Target, a type II toxin-antitoxin system RelE/ParE family toxin from Verrucomicrobiae: MTVEFLDEARWELEEAALWYESREPGLGQRFAREVARVVERIAAHPLLWRERPGGWRRVNCPVFPYQVAYFIRDETIYIAAVAHSHRRPGYWAPRMRP

Starting binder, a 126-residue nanobody: QVQLQESGGGLVMTGGSLRLSCAVSGRTFILEGVAWFRQAPGKEREFVSGMILEDDSTYSADSVKDRFTISRDKTKNTVYLQMNSLKPEDTAVYYCAASLTPDIDKLSKLKSYHYWGQGTQVTVSS

The site lay mainly on the target's helices, from Arg10 to Glu21 and from Gly28 to Ala43, with Val3 and Phe5 on a neighboring strand. The binder's CDR1 loop began around target Leu18 and Ala32, and its CDR3 loop around target Phe5 and Arg10. Every structure here was modeled, and every outcome was predicted from those models rather than measured. Numbering is sequential along each chain, with no antibody scheme. Each mutant was made from the best design so far, called the template.

With H114F in place, predicted binding rose sharply. In CDR3, His114 had rested on target Phe5 and made a backbone hydrogen bond to target Arg10. Phe114 kept both and also reached target Ala36 and Val39, a nonpolar patch that probably suited a phenyl ring better than a polar imidazole. The pose shifted too, bringing the binder's N-terminus against target Glu14. This mutant became the template.

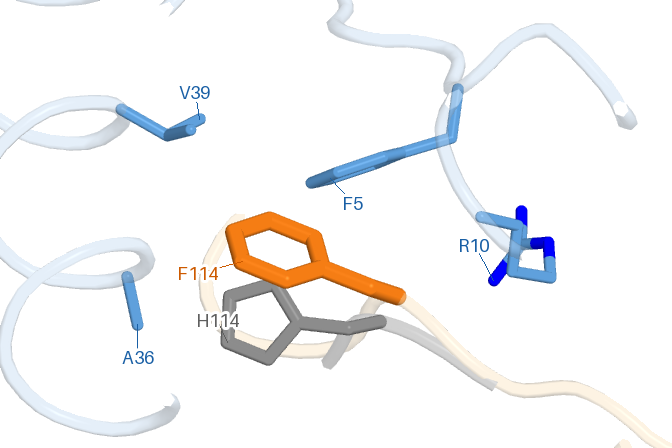
H114F near target Phe5, Arg10, Ala36 and Val39, with the old binder laid onto the new pose (old side chain gray, new one orange, target residues blue). Here and below, any dashes link polar atoms that lie close in one sampled model; a bond that most other predictions lack is treated as absent in the text.

The R27H mutant was built from the template and was predicted to bind about equally well. In CDR1, His27 still lay against target Glu14 and Leu18 but lacked the arginine's salt bridges to target Glu14 and Glu15. Those bridges apparently brought little net benefit. The template stayed as it was.

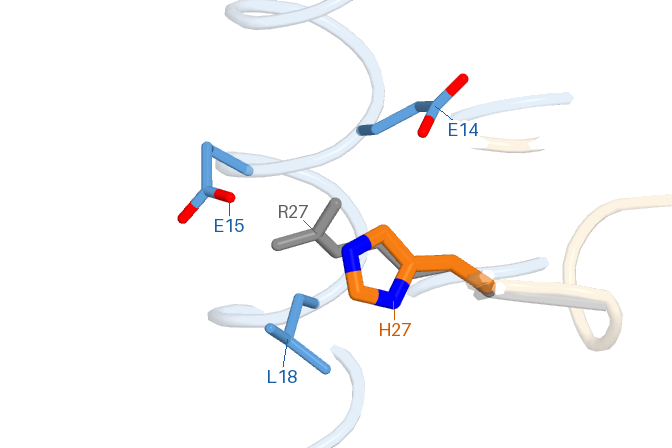
R27H beside target Glu14, Glu15 and Leu18.

Next came R27V/I30L/D103N/Y115R, which badly hurt predicted binding. The mutant could not be placed reliably, so its contacts were unknown. The swaps had replaced binder Arg27, Ile30 (on target Ala32), Asp103 (paired with target Arg37) and Tyr115 (on target Arg10 and Glu14), and none could be blamed alone.

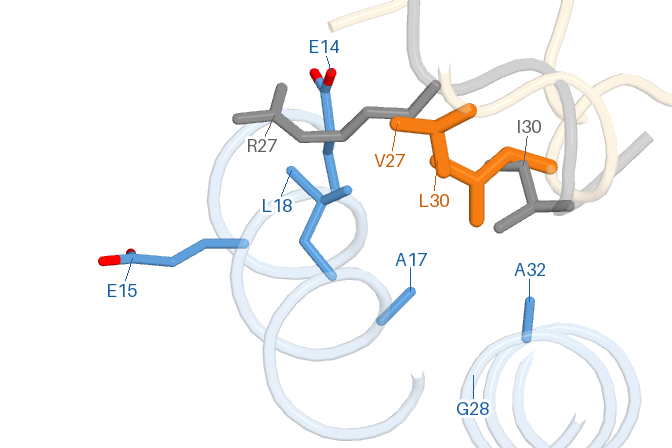
I30L and R27V with target Glu14, Glu15, Ala17, Leu18, Gly28 and Ala32.

Following K111H, the modeled complex showed impaired binding. In CDR3, Lys111 had only grazed target Met1, and His111 only grazed target Val3 and Ala43. Such faint contacts did not explain the loss.

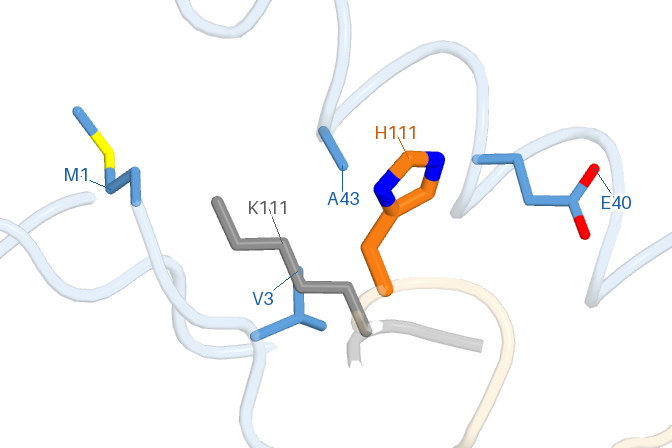
K111H near target Met1, Val3, Glu40 and Ala43.

With E32D/I52S/K111F/F114Y in place, computed binding fell. Binder Asp32 kept the salt bridge to target Arg33, position 52 had no lasting contact either way, and Phe111 settled against target Val3, Glu40 and Ala43. However, binder Tyr114 no longer reached target Ala36, and Asp103 lost its bridge to target Arg37. The new packing evidently did not cover the combined cost.

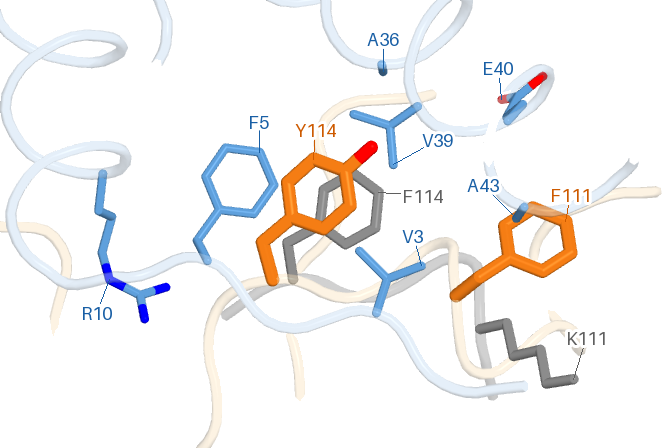
F114Y and K111F among target Val3, Phe5, Arg10, Ala36, Val39, Glu40 and Ala43.

The D103E mutant, made from the same template, was predicted to be much the weaker binder. The longer CDR3 side chain kept the salt bridge to target Arg37 and no longer sat close to the like charge of target Glu40. Those changes looked harmless, and the contacts left the large drop unexplained.

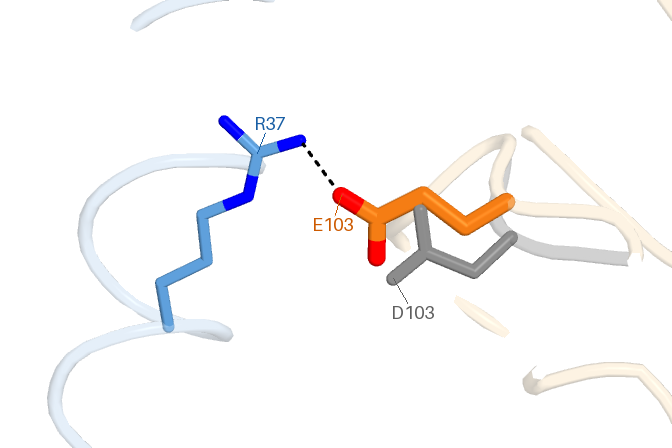
D103E beside target Arg37.

The next swap, K106G, severely hurt predicted binding. In CDR3, Lys106 had formed a salt bridge with target Glu40, despite lying near the positive target Arg37. The mutant gave no dependable pose. Losing the side chain that engaged the acid, loosening the loop with glycine, or both may have been responsible.

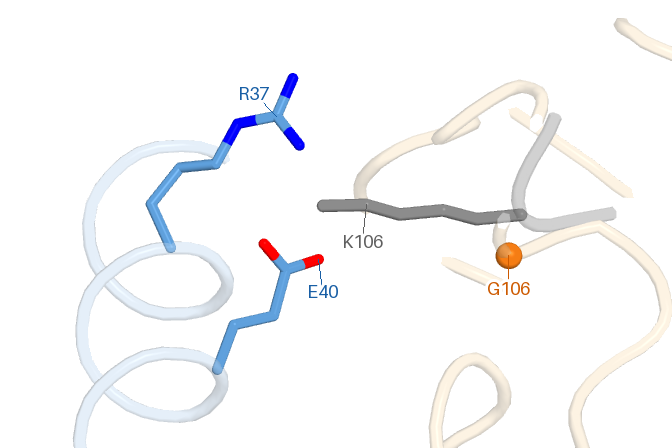
K106G with target Arg37 and Glu40, the mutant laid onto the earlier design's pose.

Following K111E, the complex showed weaker predicted binding. Binder Glu111 gave up the lysine's light touch on target Met1 and found no lasting partner, although binder Thr101 gained a hydrogen bond to target Glu40. As with histidine here, the contacts offered no clear cause.

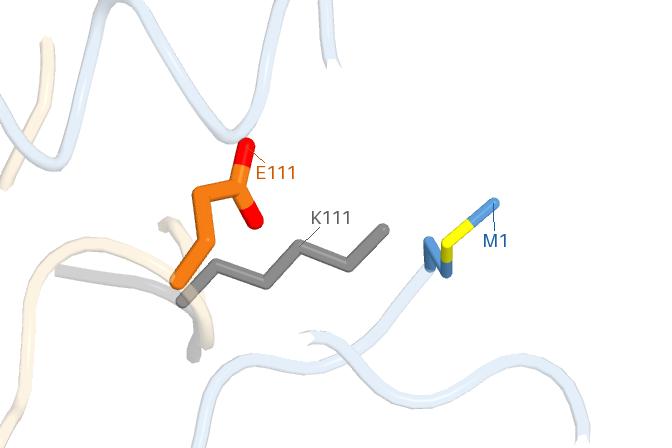
K111E with target Met1.

With E32D/I52S/K106S/F114Y in place, predicted binding fell steeply. Binder Asp32 still paired with target Arg33, Ser52 stayed off the interface, and Tyr114 traded target Ala36 for Val3. Binder Ser106, short and neutral, merely brushed target Glu40 where lysine had made a salt bridge. That plausibly contributed, since the earlier set with K111F in place of K106S had suffered less.

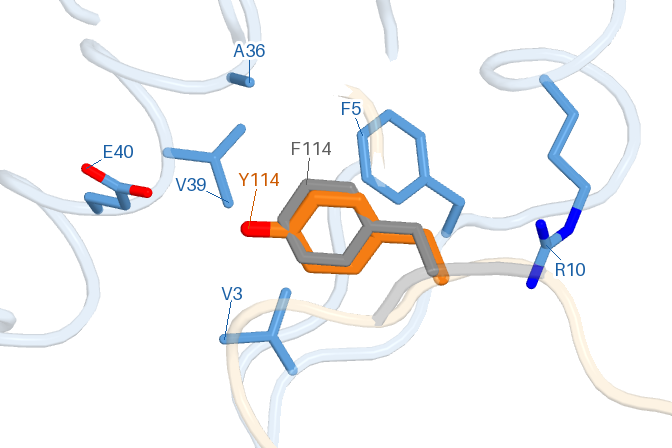
F114Y among target Val3, Phe5, Arg10, Ala36, Val39 and Glu40.

The P102Y/K106T/F114W/Y115I mutant was built next and was computed to be a far weaker binder. No trustworthy pose emerged. All the replaced CDR3 residues had touched the target, including Pro102 on target Arg33, so the loss could not be assigned to any one swap.

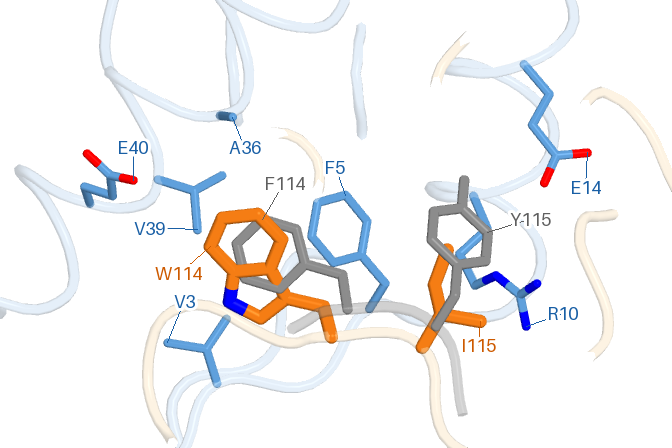
F114W and Y115I with target Val3, Phe5, Arg10, Glu14, Ala36, Val39 and Glu40.

Then came P102G/D103S/F114L/Y115D, which did heavy damage to predicted binding. Here too the binder's placement was uncertain. Removing the aromatic rings that had faced target Phe5 and Arg10, while exchanging a rigid proline for glycine, may have left CDR3 poorly anchored.

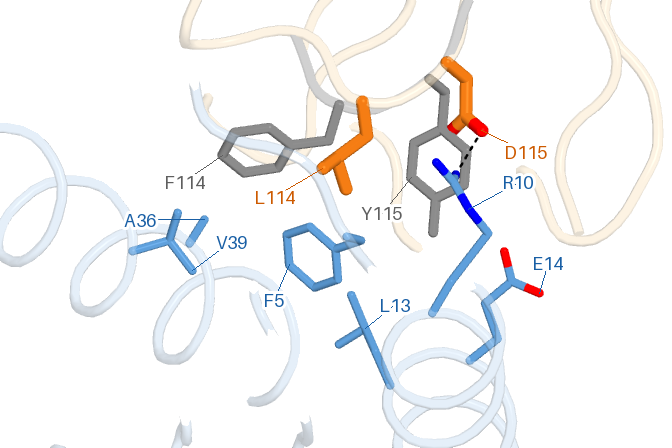
F114L and Y115D with target Phe5, Arg10, Leu13, Glu14, Ala36 and Val39.

Following R27N, the modeled complex showed improved binding. Binder Asn27 replaced the arginine's salt bridges with a hydrogen bond to target Glu14 and stayed on target Leu18, while binder Ile30 gained contact with the same glutamate. Histidine had shed those bridges without benefit, so the compact amide probably just fitted better. R27N joined H114F in the template.

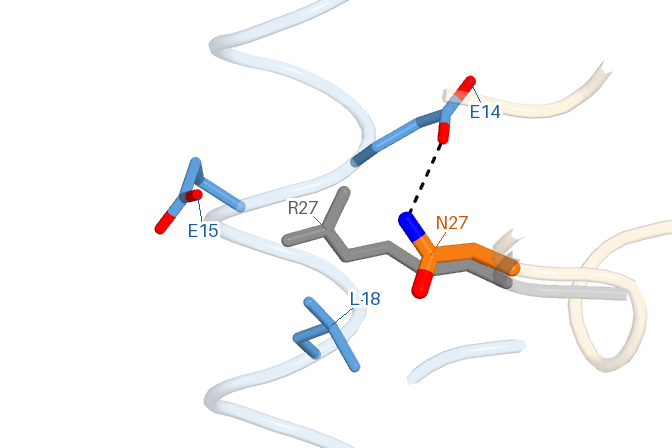
R27N beside target Glu14, Glu15 and Leu18.

With Y115W in place, predicted binding dropped sharply. Binder Tyr115 had leaned on target Arg10 and hydrogen-bonded to target Glu14. Trp115 kept both interactions and added packing against target Leu13 and Glu14, while binder Thr101 lost touch with target Arg37. The contacts did not account for so large a fall.

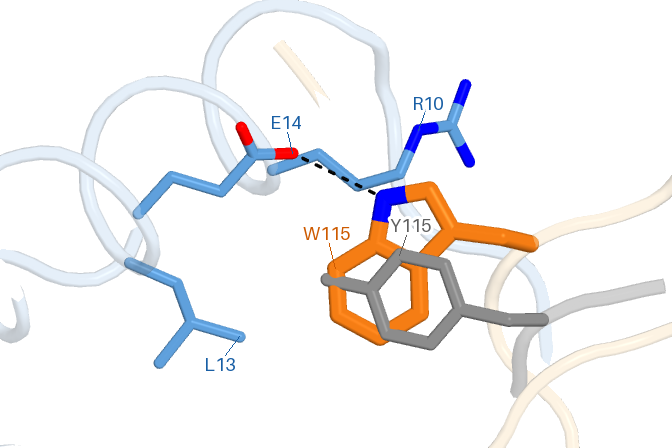
Y115W against target Arg10, Leu13 and Glu14.

The D56G/L100T/K111H/Y115W mutant was built from the template and was predicted to be the stronger binder. Position 56 in CDR2 had no lasting contact before or after. Binder Leu100 had rested on target Ala32 and Ala36, whereas Thr100 stayed on the former and hydrogen-bonded to its backbone. Binder His111 now packed against target Val3, Glu40 and Ala43, and Trp115 covered target Arg10, Leu13 and Glu14.

K111H and Y115W had each been harmful alone, so context seemed to matter. The smaller threonine may have let CDR3 settle differently, but no mutant isolated that effect. All four swaps were carried forward.

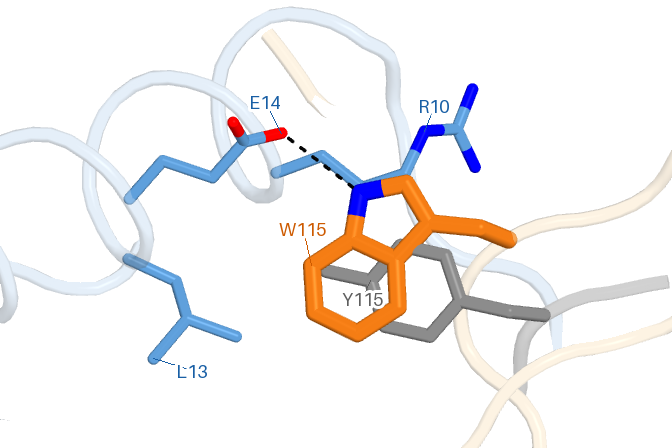
Y115W in the combined mutant, with target Arg10, Leu13 and Glu14.

Next was N27A, which hurt predicted binding. Binder Ala27 still touched target Leu18 but no longer engaged target Glu14, a likely source of the loss. Nearby, binder Phe29 lost its backbone hydrogen bond to target Gln29.

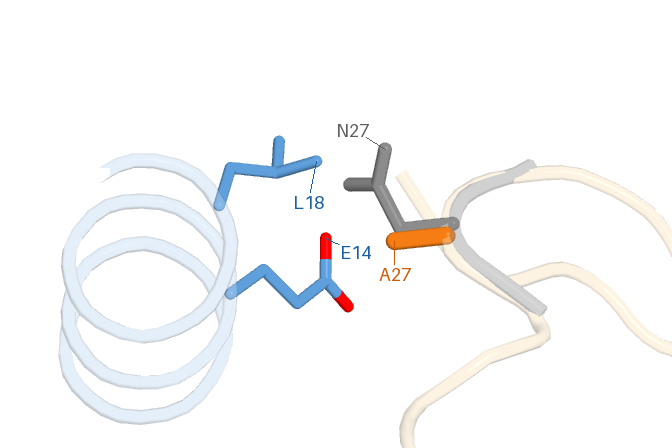
N27A beside target Glu14 and Leu18.

Following N27R/T100L/F114Y/W115Y, the modeled complex showed greatly impaired binding. Binder Arg27 regained its salt bridges, but Leu100 made only glancing contacts and lacked the hydrogen bond to target Ala32. Neither Tyr114 nor Tyr115 of the binder reached target Leu13, and His111 came off target Glu40. CDR3 appeared less snug overall, with no single swap shown to be the cause.

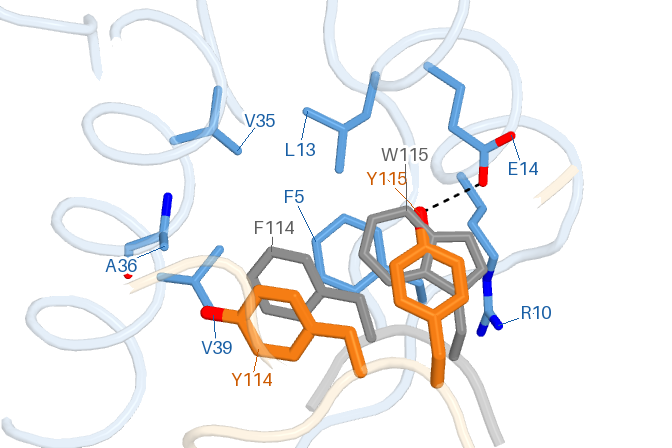
F114Y and W115Y among target Phe5, Arg10, Leu13, Glu14, Val35, Ala36 and Val39.

With P102E in place, computed binding fell. Binder Glu102 kept the proline's contact with target Arg33 and added a salt bridge to it. Proline's restraint on the loop was perhaps worth more than the new charge pair.

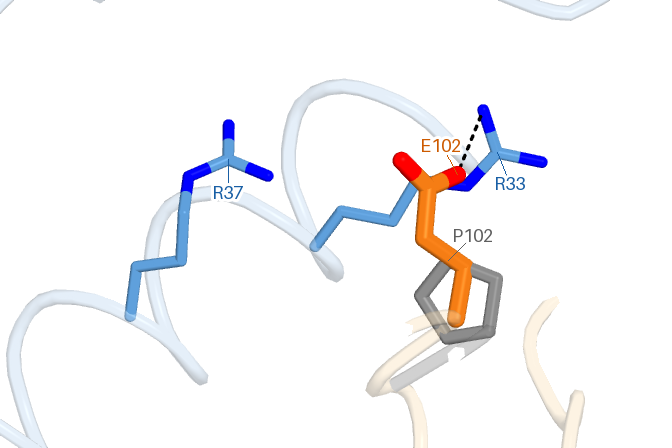
P102E near target Arg33 and Arg37.

The N27F mutant, made from the template, was predicted to be the weaker binder. Like alanine, binder Phe27 touched target Leu18 but not Glu14, and binder Val2 also lost its packing on that glutamate. A bulky ring was apparently no substitute for contact there.

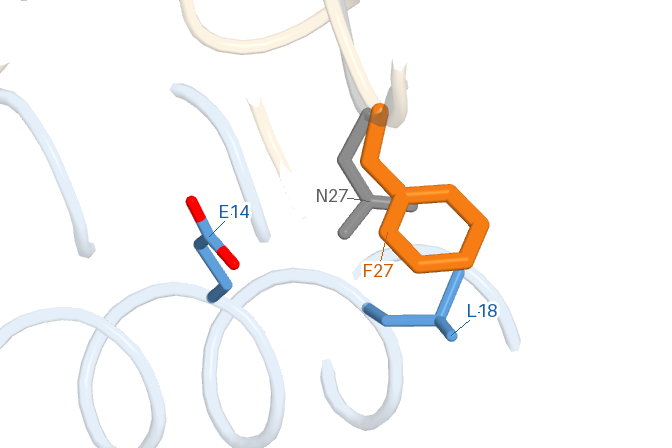
N27F beside target Glu14 and Leu18.

As for N27V, it left predicted binding about level. Binder Val27 packed against both target Glu14 and Leu18, suggesting that a close fit could stand in for the asparagine's hydrogen bond. The binder also lost the Phe29 hydrogen bond to target Gln29 and the Lys106 salt bridge to target Glu40, so neither seemed indispensable in this setting. The template kept Asn27.

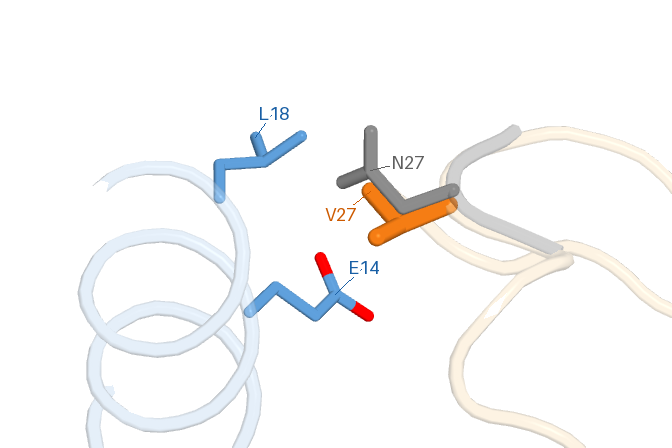
N27V beside target Glu14 and Leu18.

The best design overall carried R27N/D56G/L100T/K111H/H114F/Y115W. Its interface was modeled with confidence, and it was predicted to bind far better than the starting nanobody.

Final sequence: QVQLQESGGGLVMTGGSLRLSCAVSGNTFILEGVAWFRQAPGKEREFVSGMILEDGSTYSADSVKDRFTISRDKTKNTVYLQMNSLKPEDTAVYYCAASTTPDIDKLSKLHSYFWWGQGTQVTVSS

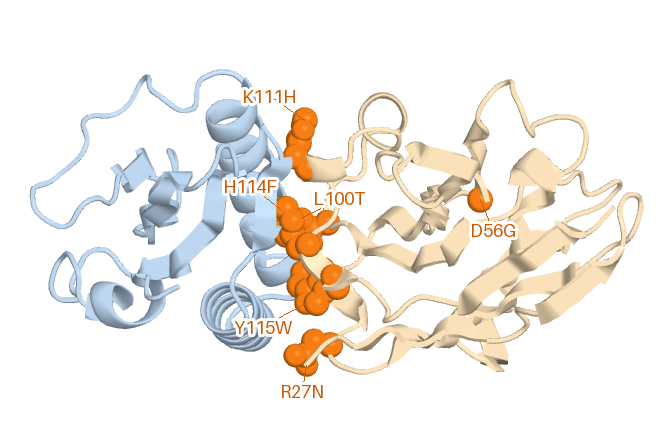
The whole final complex, with the target pale blue, the binder pale orange and the side chains that differ from the start as orange spheres.

For this target, the predictions favored a binder with phenylalanine at 114, seated on the nonpolar patch of target Phe5, Leu13, Ala36 and Val39. At binder position 27 they favored a compact, neutral side chain reaching both target Glu14 and Leu18, either asparagine or valine. Binder Thr100 on the backbone of target Ala32, His111 by target Val3 and Trp115 across target Arg10, Leu13 and Glu14 were favored as a set, together with Gly56. The rest of the modeled interface included binder Phe29 by target Ala17 and Leu18, binder Glu32 and Pro102 on target Arg33, and binder Lys106 on target Glu40.

The predictions disfavored alanine or phenylalanine at binder position 27, glutamate at 102, 103 or 111, glycine at 106, and His111 or Trp115 introduced alone. Every mutant that replaced binder Phe114 also lost ground, though always alongside other swaps. Extra salt bridges or broader packing did not reliably improve predicted binding, and how the CDR3 residues fitted together appeared to matter more.